A helical surface of small and branched aliphatic side chains, bordered by polar groups, poses an awkward chemical problem. Hydrocarbon offers no directional bonds, so a partner must recognise it by shape, while polar neighbours give up their water cheaply only in exchange for hydrogen bonds. The site considered here lies on a DUF7768 domain-containing protein from the Terrabacteria group, and its partner is a 93-residue helical minibinder. All structures are models, and every effect on binding is predicted from them rather than measured.

Target sequence: MAMRRVIIESPYGKTVDGRQAGAIEIVRNVTYAQRAMAHSLSLGEAPYLSHLLYTQCLDDSDPVQRKQGIAAGRRWGDAAEVCAVYVDYGVTPGMKEGMKHHEQNRIGVAARSIGKNP

Starting binder sequence: SDITDKKIEKLDKILKEVNKKMEERDYDAVEKMVDEAVDNYFKPQSKVAKKEFRKLLKKLRNSSESDREKDEKELKDFVKFVFEQLKEQLKQQ

A model of the two together, with the target as the first chain:
């Protein structure tokens, strides 16, 4: 059975409305993103989450490099069959932009909750 | 299990000692103890947690006396949050 390609949207805590996110928010968001990946895997899916990948090699506080990572992630996300939006900590403006991008590319968007201990 | 419960008790003891060393301004001890706890128990997230920890510790090391109470509380809250995440991860294994 082929694993569905899933592009994940989750909070990305480096910058919120032009301000830098606090340390607790940053660690919480990274931990939640990893749990969302594991949750999608448990459903038999092939999840992709660009901010866990590109932030290992780009300086996310540099606006040019941040835009590069987002664009690259969305390019891979264009091959996704569904966009899964993990909402246990809300939907940020960046998540809404990603959802709009995928809707414009005719990728279905579904909200999800991990449920137990996000 | 008894092994998990003992690890949780150890993390609680480490957190208490970290807070004591922070109040004593022994920041080298704080750094060593938190790094070891994160390395031993918080994989694979240890790199991000240690990066944020070092930023807050550096801020506290450089804090004026008027800012010290605020900066110390910020670091204590962060370390407590990290230790709660470590304990939660152990409970889910």
């Amino acid at each position: 059975m082929a694993m569905r390609r899933v592009i994940i949207e989750s909070p990305y805590g480096k910058t919120v409305d032009g301000r830098q996110a606090g340390a607790i928010e940053i660690v919480r968001n990274v931990t939640y993103a990893q749990r969302a990946m594991a949750h999608s895997l448990s459903l038999g899916e092939a999840p992709y989450l660009s901010h866990l990948l590109y932030t290992q090699c780009l300086d996310d506080s540099d606006p040019v490099q941040r835009k590069q990572g987002i664009a690259a992630g969305r390019r891979w996300g264009d091959a996704a069959e569904v966009c899964a939006v993990y909402v246990d900590y809300g939907v940020t403006p960046g998540m809404k932009e990603g959802m709009k991008h995928h809707e414009q590319n005719r990728i279905g968007v579904a909200a999800r909750s991990i449920g137990k201990n996000p | 299990s008894d092994i998990t419960d003992k690890k949780i008790e150890k993390l609680d003891k480490i957190l208490k000692e970290v807070n004591k060393k922070m109040e004593e301004r022994d920041y080298d001890a704080v750094e060593k103890m938190v790094d070891e706890a994160v390395d031993n128990y918080f994989k694979p997230q240890s790199k991000v947690a240690k990066k944020e920890f070092r930023k807050l510790l550096k801020k506290l090391r450089n804090s004026s006396e008027s800012d010290r109470e605020k900066d110390e509380k910020e670091l204590k809250d962060f370390v407590k949050f990290v230790f709660e995440q470590l304990k939660e991860q152990l409970k889910q294994q």

At the start, Phe78 and Phe81 in the binder's fourth helix cover target Ala23, Ile24, Val27 and Arg28. From the third helix, Val48 meets target Val30, Glu52 meets Ala23 and Ile26, and Leu56 meets Ala23. In the preceding loop, Phe42 touches target Val27 and Gln45 hydrogen-bonds to target Gln34. Every edit is in the binder and is made on the best design so far.

## Variant 1

Val38Ile + Glu52Gln + Glu88Ser is likely on par with the starting design. Gln52 lies against target Ala23 and Ile26 as the glutamate did, suggesting that this contact does not need a charge. Position 38 stays clear of the target, and Ser88 gives up only a faint contact with target Arg35. The edits are not kept.

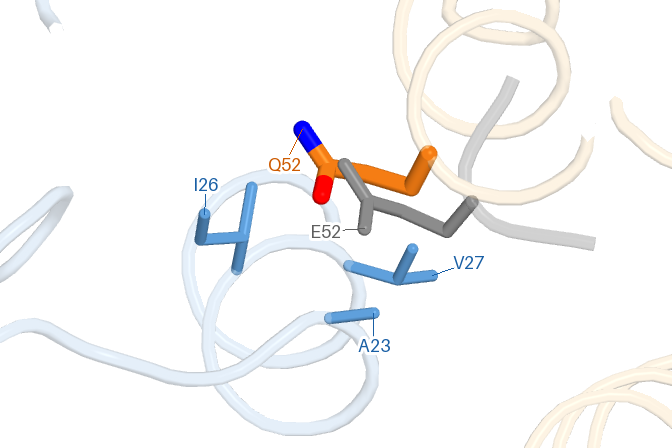
Glu52Gln beside target Ala23, Ile26 and Val27, with the old side chain gray, the new one orange and target residues blue. Each close-up shows one of several predicted models, with close polar atoms joined by dashes; the text follows the consensus of the predictions, so the two can differ.

## Variant 2

Gln45Val + Glu52Gly + Phe81Leu merits a look because it is predicted to impair binding severely. No reliable pose emerges. Valine cannot make the hydrogen bond to target Gln34, glycine has no side chain to cover Ala23 and Ile26, and leucine lacks the ring that lay across Ile24, Val27 and Arg28. Any of these losses could be responsible.

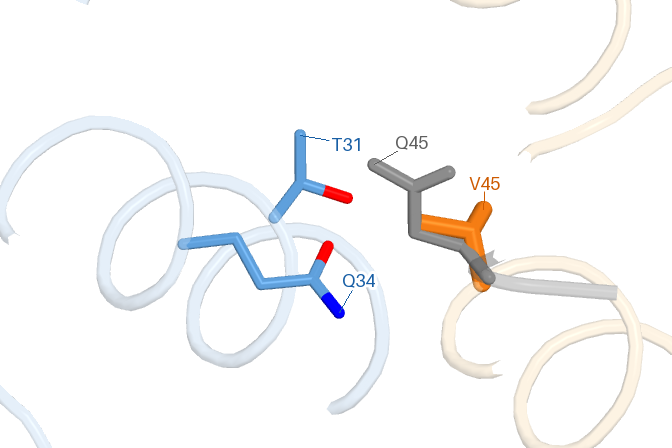
Gln45Val near target Thr31 and Gln34, with the variant laid onto the earlier design's pose.

## Variant 3

Where Gln45Met + Phe78Leu + Phe81Leu is made, predicted affinity slips, and the binder's placement becomes uncertain. Both leucines remain hydrophobic, so greasiness alone may not replace broad rings around target Val27. Methionine also removes the amide that bonded to target Gln34, which clouds that inference.

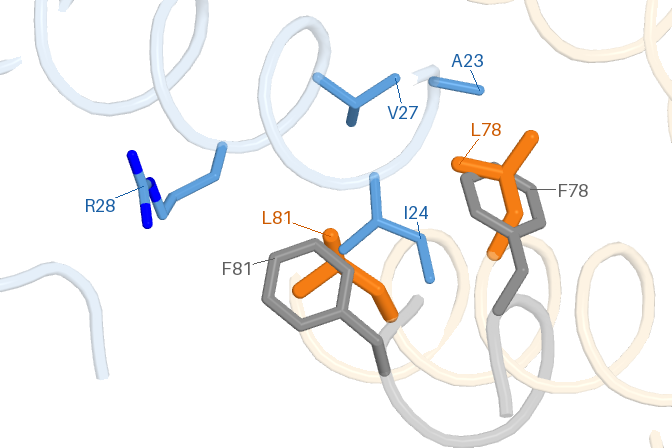
Phe78Leu and Phe81Leu beside target Ala23, Ile24, Val27 and Arg28.

## Variant 4

Lys55Leu + Phe78Tyr + Gln85Asn is likely a far poorer binder than the best design so far, with no dependable pose. Lys55 and Gln85 only grazed the target, whereas Phe78 rested on its Ala23, Ile24 and Val27. Tyrosine may bring a hydroxyl into that nonpolar patch without room or a bonding partner.

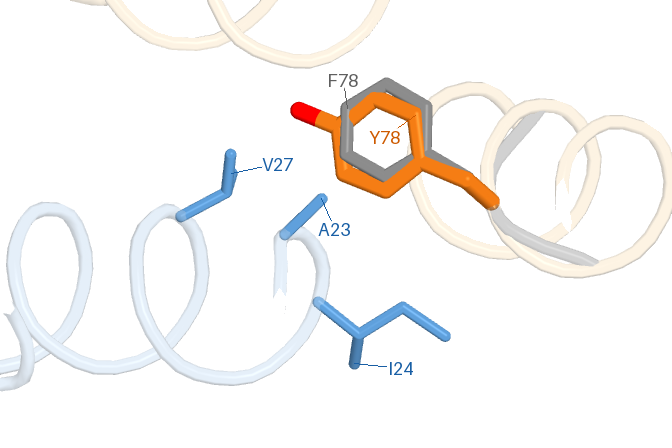
Phe78Tyr near target Ala23, Ile24 and Val27, with the variant superimposed on the earlier design's pose.

## Variant 5

Leu56Met + Phe81Asn + Gln92Met is notable for a large predicted loss of binding. The complex is no longer well defined. A small polar asparagine seems a poor substitute for the ring on target Ile24 and Val27, although Met56 also alters a side chain that touched Ala23. Gln92 had no steady contact to lose.

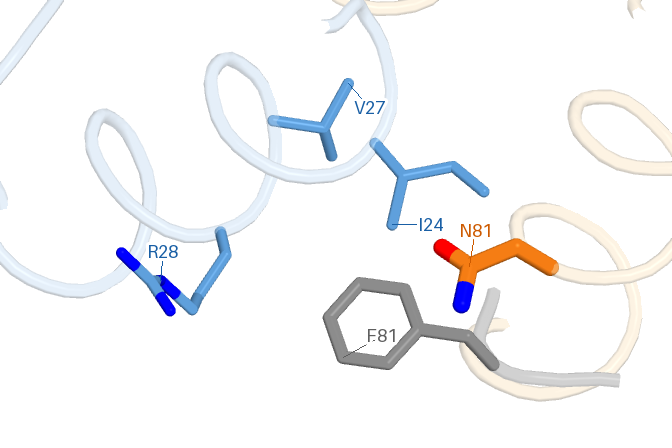
Phe81Asn beside target Ile24, Val27 and Arg28.

## Variant 6

With Phe42Arg + Glu52Phe + Glu88Met, predicted affinity is roughly preserved. Phe52 takes over the contact with target Ala23 and Ile26, so this position can accommodate a ring. Meanwhile, Arg42 merely brushes target Thr31 where phenylalanine rested on Val27, binder Leu56 leaves Ala23, and Met88 makes no lasting contact. Gains and losses may cancel, and the starting design stays in place.

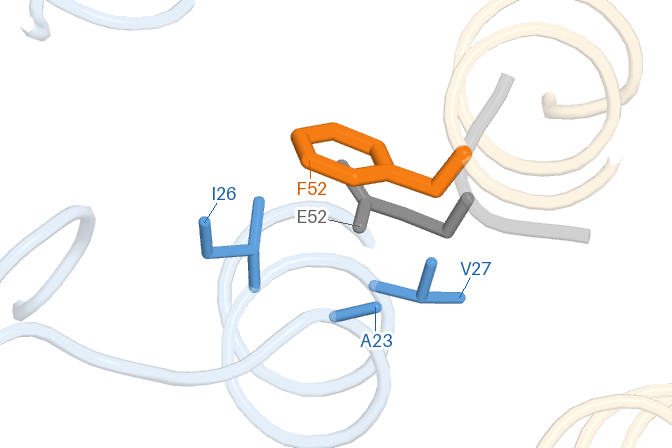
Glu52Phe beside target Ala23, Ile26 and Val27.

## Variant 7

Val48Thr + Glu52Gln + Asp67Ala is likely a better binder than the best design so far, and all three edits are carried forward. The pose shifts. Thr48, similar to valine in shape but bearing a hydroxyl, now reaches target Val27 as well as Val30, while binder Phe81 loses target Arg28. Gln52 keeps Ala23 and Ile26, and position 67 remains outside the interface.

Glu52Gln brought no gain with its companions in variant 1, which makes Thr48 an attractive explanation, though an unproven one.

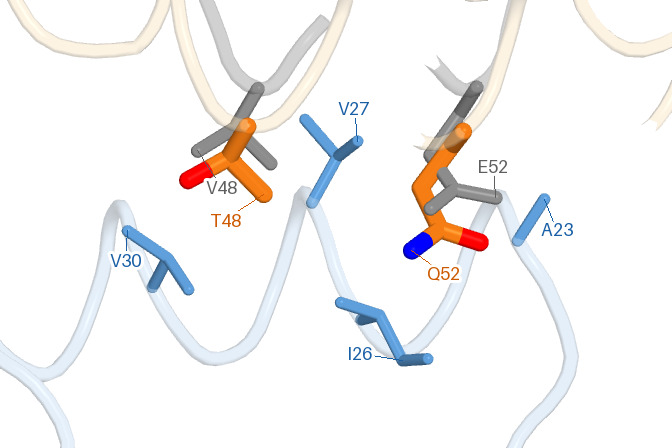
Glu52Gln and Val48Thr beside target Ala23, Ile26, Val27 and Val30.

## Variant 8

Gln45Tyr + Phe81Leu + Glu88Pro deserves attention because it is expected to weaken binding greatly. No convincing pose remains. Gln45, which rests on target Thr31 in the shifted pose, becomes much bulkier, and the ring over Ile24 and Val27 is removed. Proline may also distort the binder's fourth helix, since it cannot donate a backbone hydrogen bond.

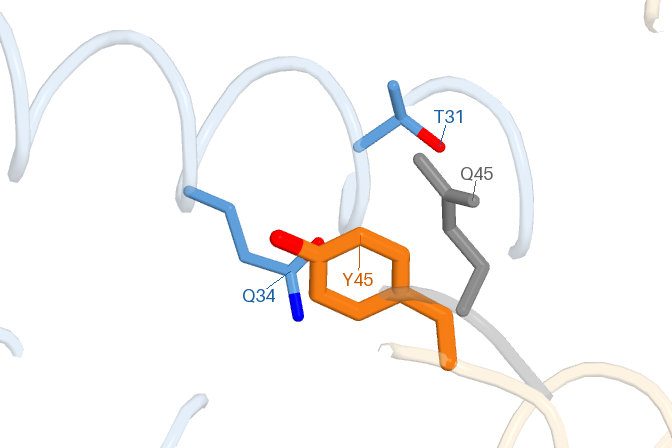
Gln45Tyr near target Thr31 and Gln34, with the variant laid onto the earlier design's pose.

## Variant 9

Where Lys51Met + Phe78Trp + Phe81Trp is made, computed affinity falls sharply and the pose becomes unreliable. Lys51 only skimmed target Thr55, so suspicion falls on the rings. Both phenylalanines contacted target Ile24 and Val27, and two larger indoles may not fit that shared space.

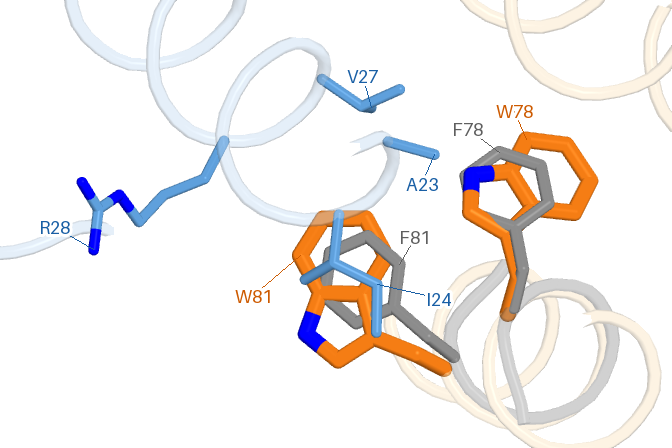
Phe78Trp and Phe81Trp beside target Ala23, Ile24, Val27 and Arg28.

## Variant 10

Phe42Tyr + Leu56Gln + Phe81Leu is likely far weaker than the best design so far, and it cannot be placed with confidence. Phe42 had no steady contact after the shift. The other edits put a polar amide where leucine met target Ala23 and shrink the cover over Ile24 and Val27, plausibly eroding the hydrophobic contact from both sides.

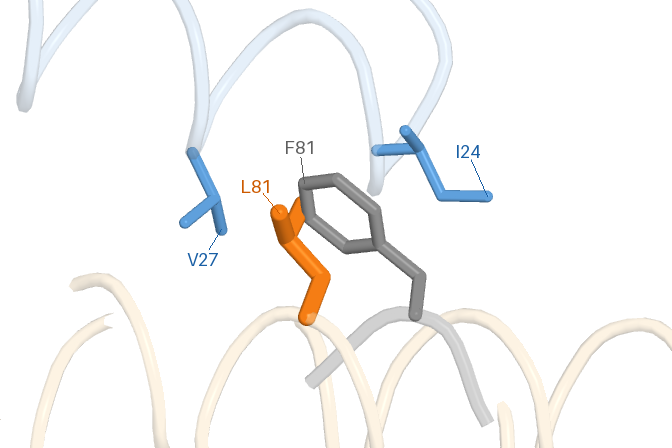
Phe81Leu beside target Ile24 and Val27.

## Variant 11

Lys51Met + Gln52Asn + Phe81Met is of interest for a steep predicted drop in binding. The models give no trustworthy arrangement. Asparagine, a methylene shorter than glutamine, may fall short of target Ala23 and Ile26, and flexible Met81 lacks the flat face that met Ile24 and Val27. Met51 replaces only a marginal contact.

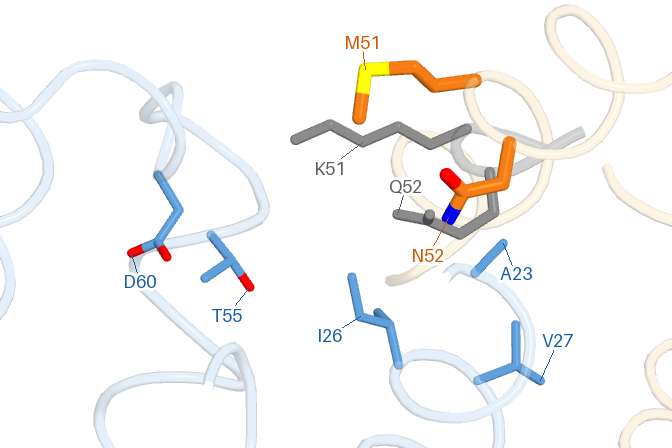
Gln52Asn and Lys51Met near target Ala23, Ile26, Val27, Thr55 and Asp60.

## Variant 12

On making Gln52Val + Asp77Leu + Gln92Tyr, predicted affinity plunges and the pose is in doubt, although Phe78 and Phe81 are intact. Short, branched valine may not reach target Ala23 and Ile26, and it is less suited to a helix. Asp77 and Gln92 only grazed target Ile24 and Pro118, respectively, but their bulkier replacements could also interfere.

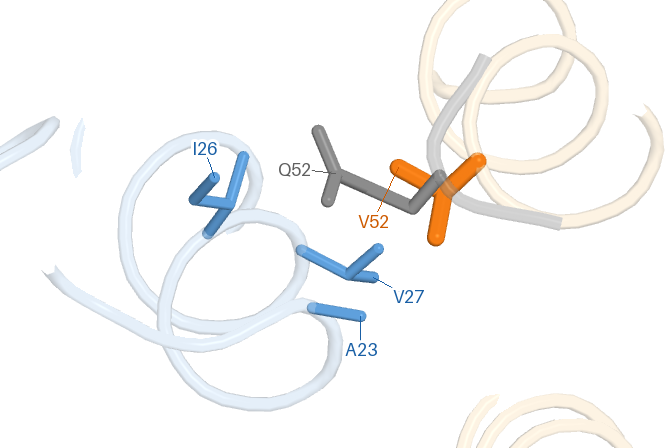
Gln52Val beside target Ala23, Ile26 and Val27.

## Variant 13

Gln45Asn + Phe78Trp + Gln85Ala likely binds far less well than the best design so far, with no settled pose. Tryptophan again replaces the ring on target Ala23, Ile24 and Val27, this time with Phe81 unchanged, which fits a size limit at position 78. The shortened residues 45 and 85 may also forfeit contact with target Thr31 and Pro118.

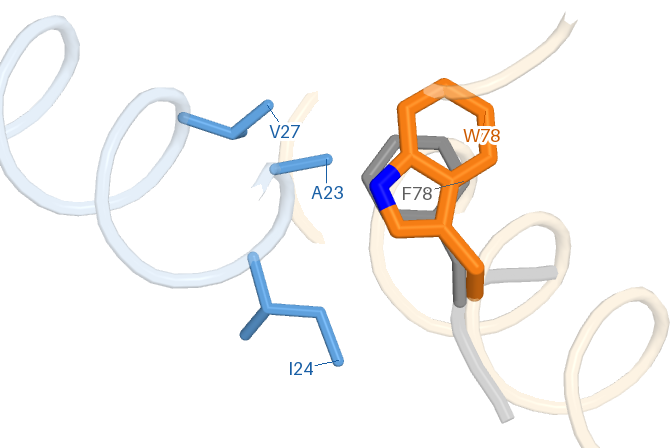
Phe78Trp beside target Ala23, Ile24 and Val27.

## Variant 14

Gln45Leu + Leu56Glu + Phe81Glu is worth examining because it is predicted to damage binding heavily. No credible pose results. Carboxylates replace the groups that covered target Ala23, Ile24 and Val27, and burying charge against hydrocarbon is costly. Leu45 makes the opposite exchange, offering hydrocarbon to the target's polar Thr31.

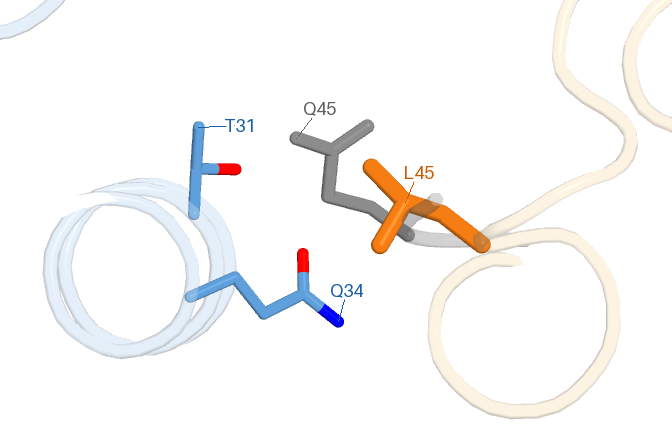
Gln45Leu near target Thr31 and Gln34, with the variant superimposed on the earlier design's pose.

## Variant 15

Where Thr48Leu + Gln52Leu + Phe81Val is made, modelled affinity drops a long way, leaving the binding mode uncertain. Leucine adds bulk where threonine fitted against target Val27 and Val30, Leu52 changes the shape facing Ala23 and Ile26, and valine retains little of the ring's reach over Ile24. All three newcomers are hydrophobic, so fit appears to matter more than hydrophobicity.

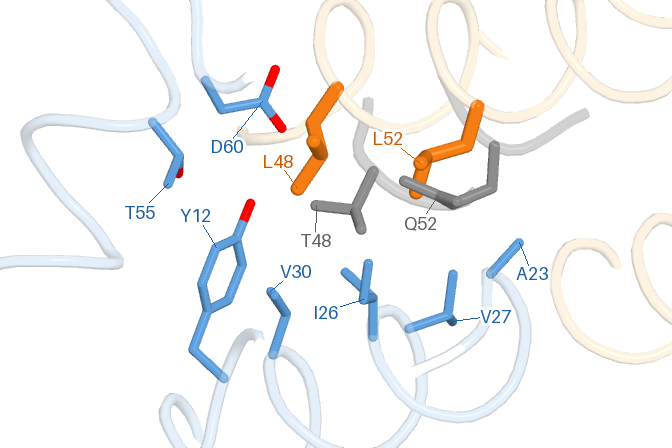
Gln52Leu and Thr48Leu near target Tyr12, Ala23, Ile26, Val27, Val30, Thr55 and Asp60.

## Variant 16

Gln45Ser + Leu56Ile + Leu86Met is likely a stronger binder than the best design so far, and the edits are retained. Ser45 hydrogen-bonds to target Thr31, where glutamine merely rested, and binder Pro44 gains contact with target Gln34. A small hydroxyl side chain may let the loop settle closer. Ile56 keeps the contact with target Ala23 and Met86 makes no steady one, but neither can be excluded as a contributor.

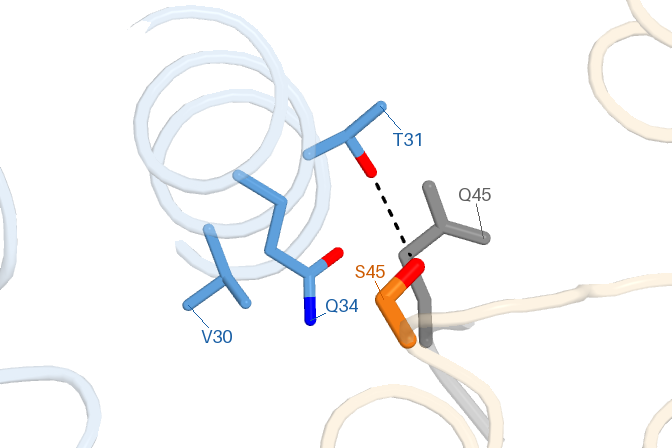
Gln45Ser beside target Val30, Thr31 and Gln34.

## Variant 17

Thr4Val + Pro44Lys + Phe53Leu merits a look because it is predicted to improve binding, and it becomes the best design so far. Where proline lay against target Gln34, Lys44 forms a backbone hydrogen bond with it. Removing the proline ring may free the loop to make this bond, and nothing points to a role for lysine's charge. Positions 4 and 53 stay off the target, so any effect of theirs is presumably indirect.

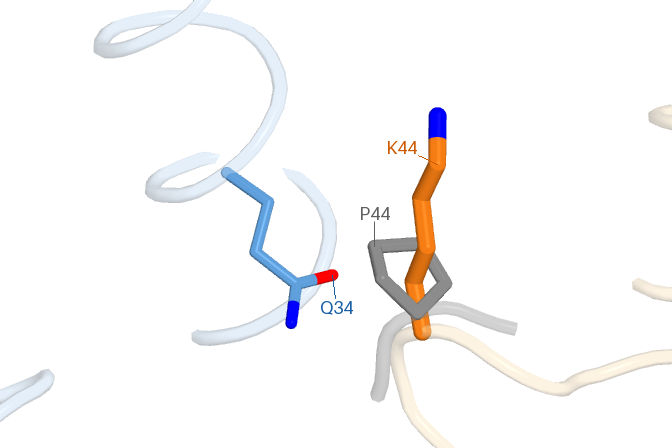
Pro44Lys beside target Gln34.

## Variant 18

With Ser45Tyr + Gln52Glu + Gln85His, predicted affinity falls steeply, and the edits are discarded. Tyr45 lies against target Thr31 and Gln34 but loses the hydrogen bonds that serine by now makes to both. Glu52 brings charge against Ala23, Ile26 and also Val27, although glutamate and glutamine fared alike earlier.

His85 bonds to target Thr31 instead of the Pro118 backbone, and binder Glu88 and Gln92 lose their contact with Pro118. The new contacts apparently do not repay those that are lost.

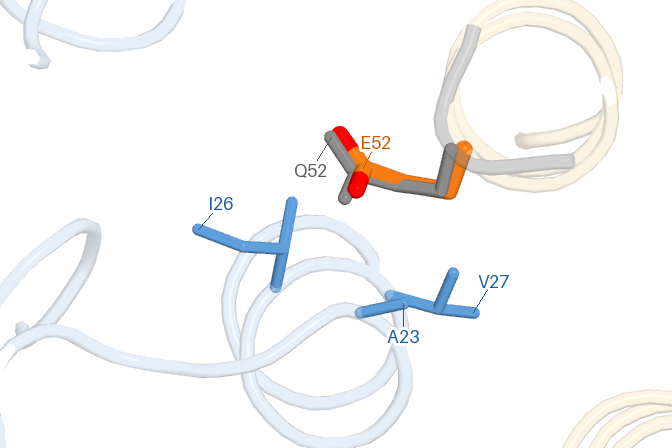
Gln52Glu beside target Ala23, Ile26 and Val27.

## The resulting design

The best design overall is variant 17, which accumulates the edits of variants 7, 16 and 17. It is predicted to bind far better than the start, with a confidently modelled interface.

Final binder sequence: SDIVDKKIEKLDKILKEVNKKMEERDYDAVEKMVDEAVDNYFKKSSKTAKKQLRKILKKLRNSSESAREKDEKELKDFVKFVFEQMKEQLKQQ

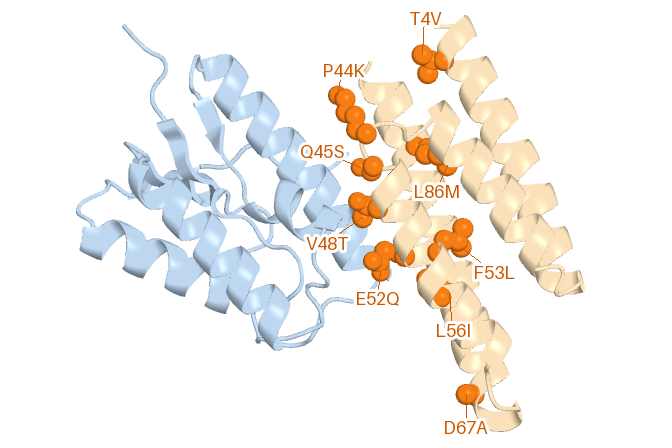
The final complex, with the target pale blue, the binder pale orange and side chains that differ from the start as orange spheres.

## What this target asks of a binder

The predictions favor phenylalanine at binder positions 78 and 81, covering target Ala23, Ile24, Val27 and Arg28. Every variant replacing either ring fares worse, whether the substitute is smaller, larger or polar, though other edits always accompany the change.

Around these rings, the models favor compact Thr48 on target Val27 and Val30, hydrophobic Ile56 on Ala23, and a residue at 52 long enough to reach Ala23 and Ile26, such as glutamine. At the polar edge they favor Ser45 bonding to target Thr31 and Gln34, with a backbone bond between residue 44 and Gln34. Binder Gln85, supported by Glu88 and Gln92, engages target Pro118.

The changes to avoid, on these predictions, are resized rings at 78 and 81, short side chains at 52, polar or charged groups at 56, and bulky or purely hydrophobic residues at 45.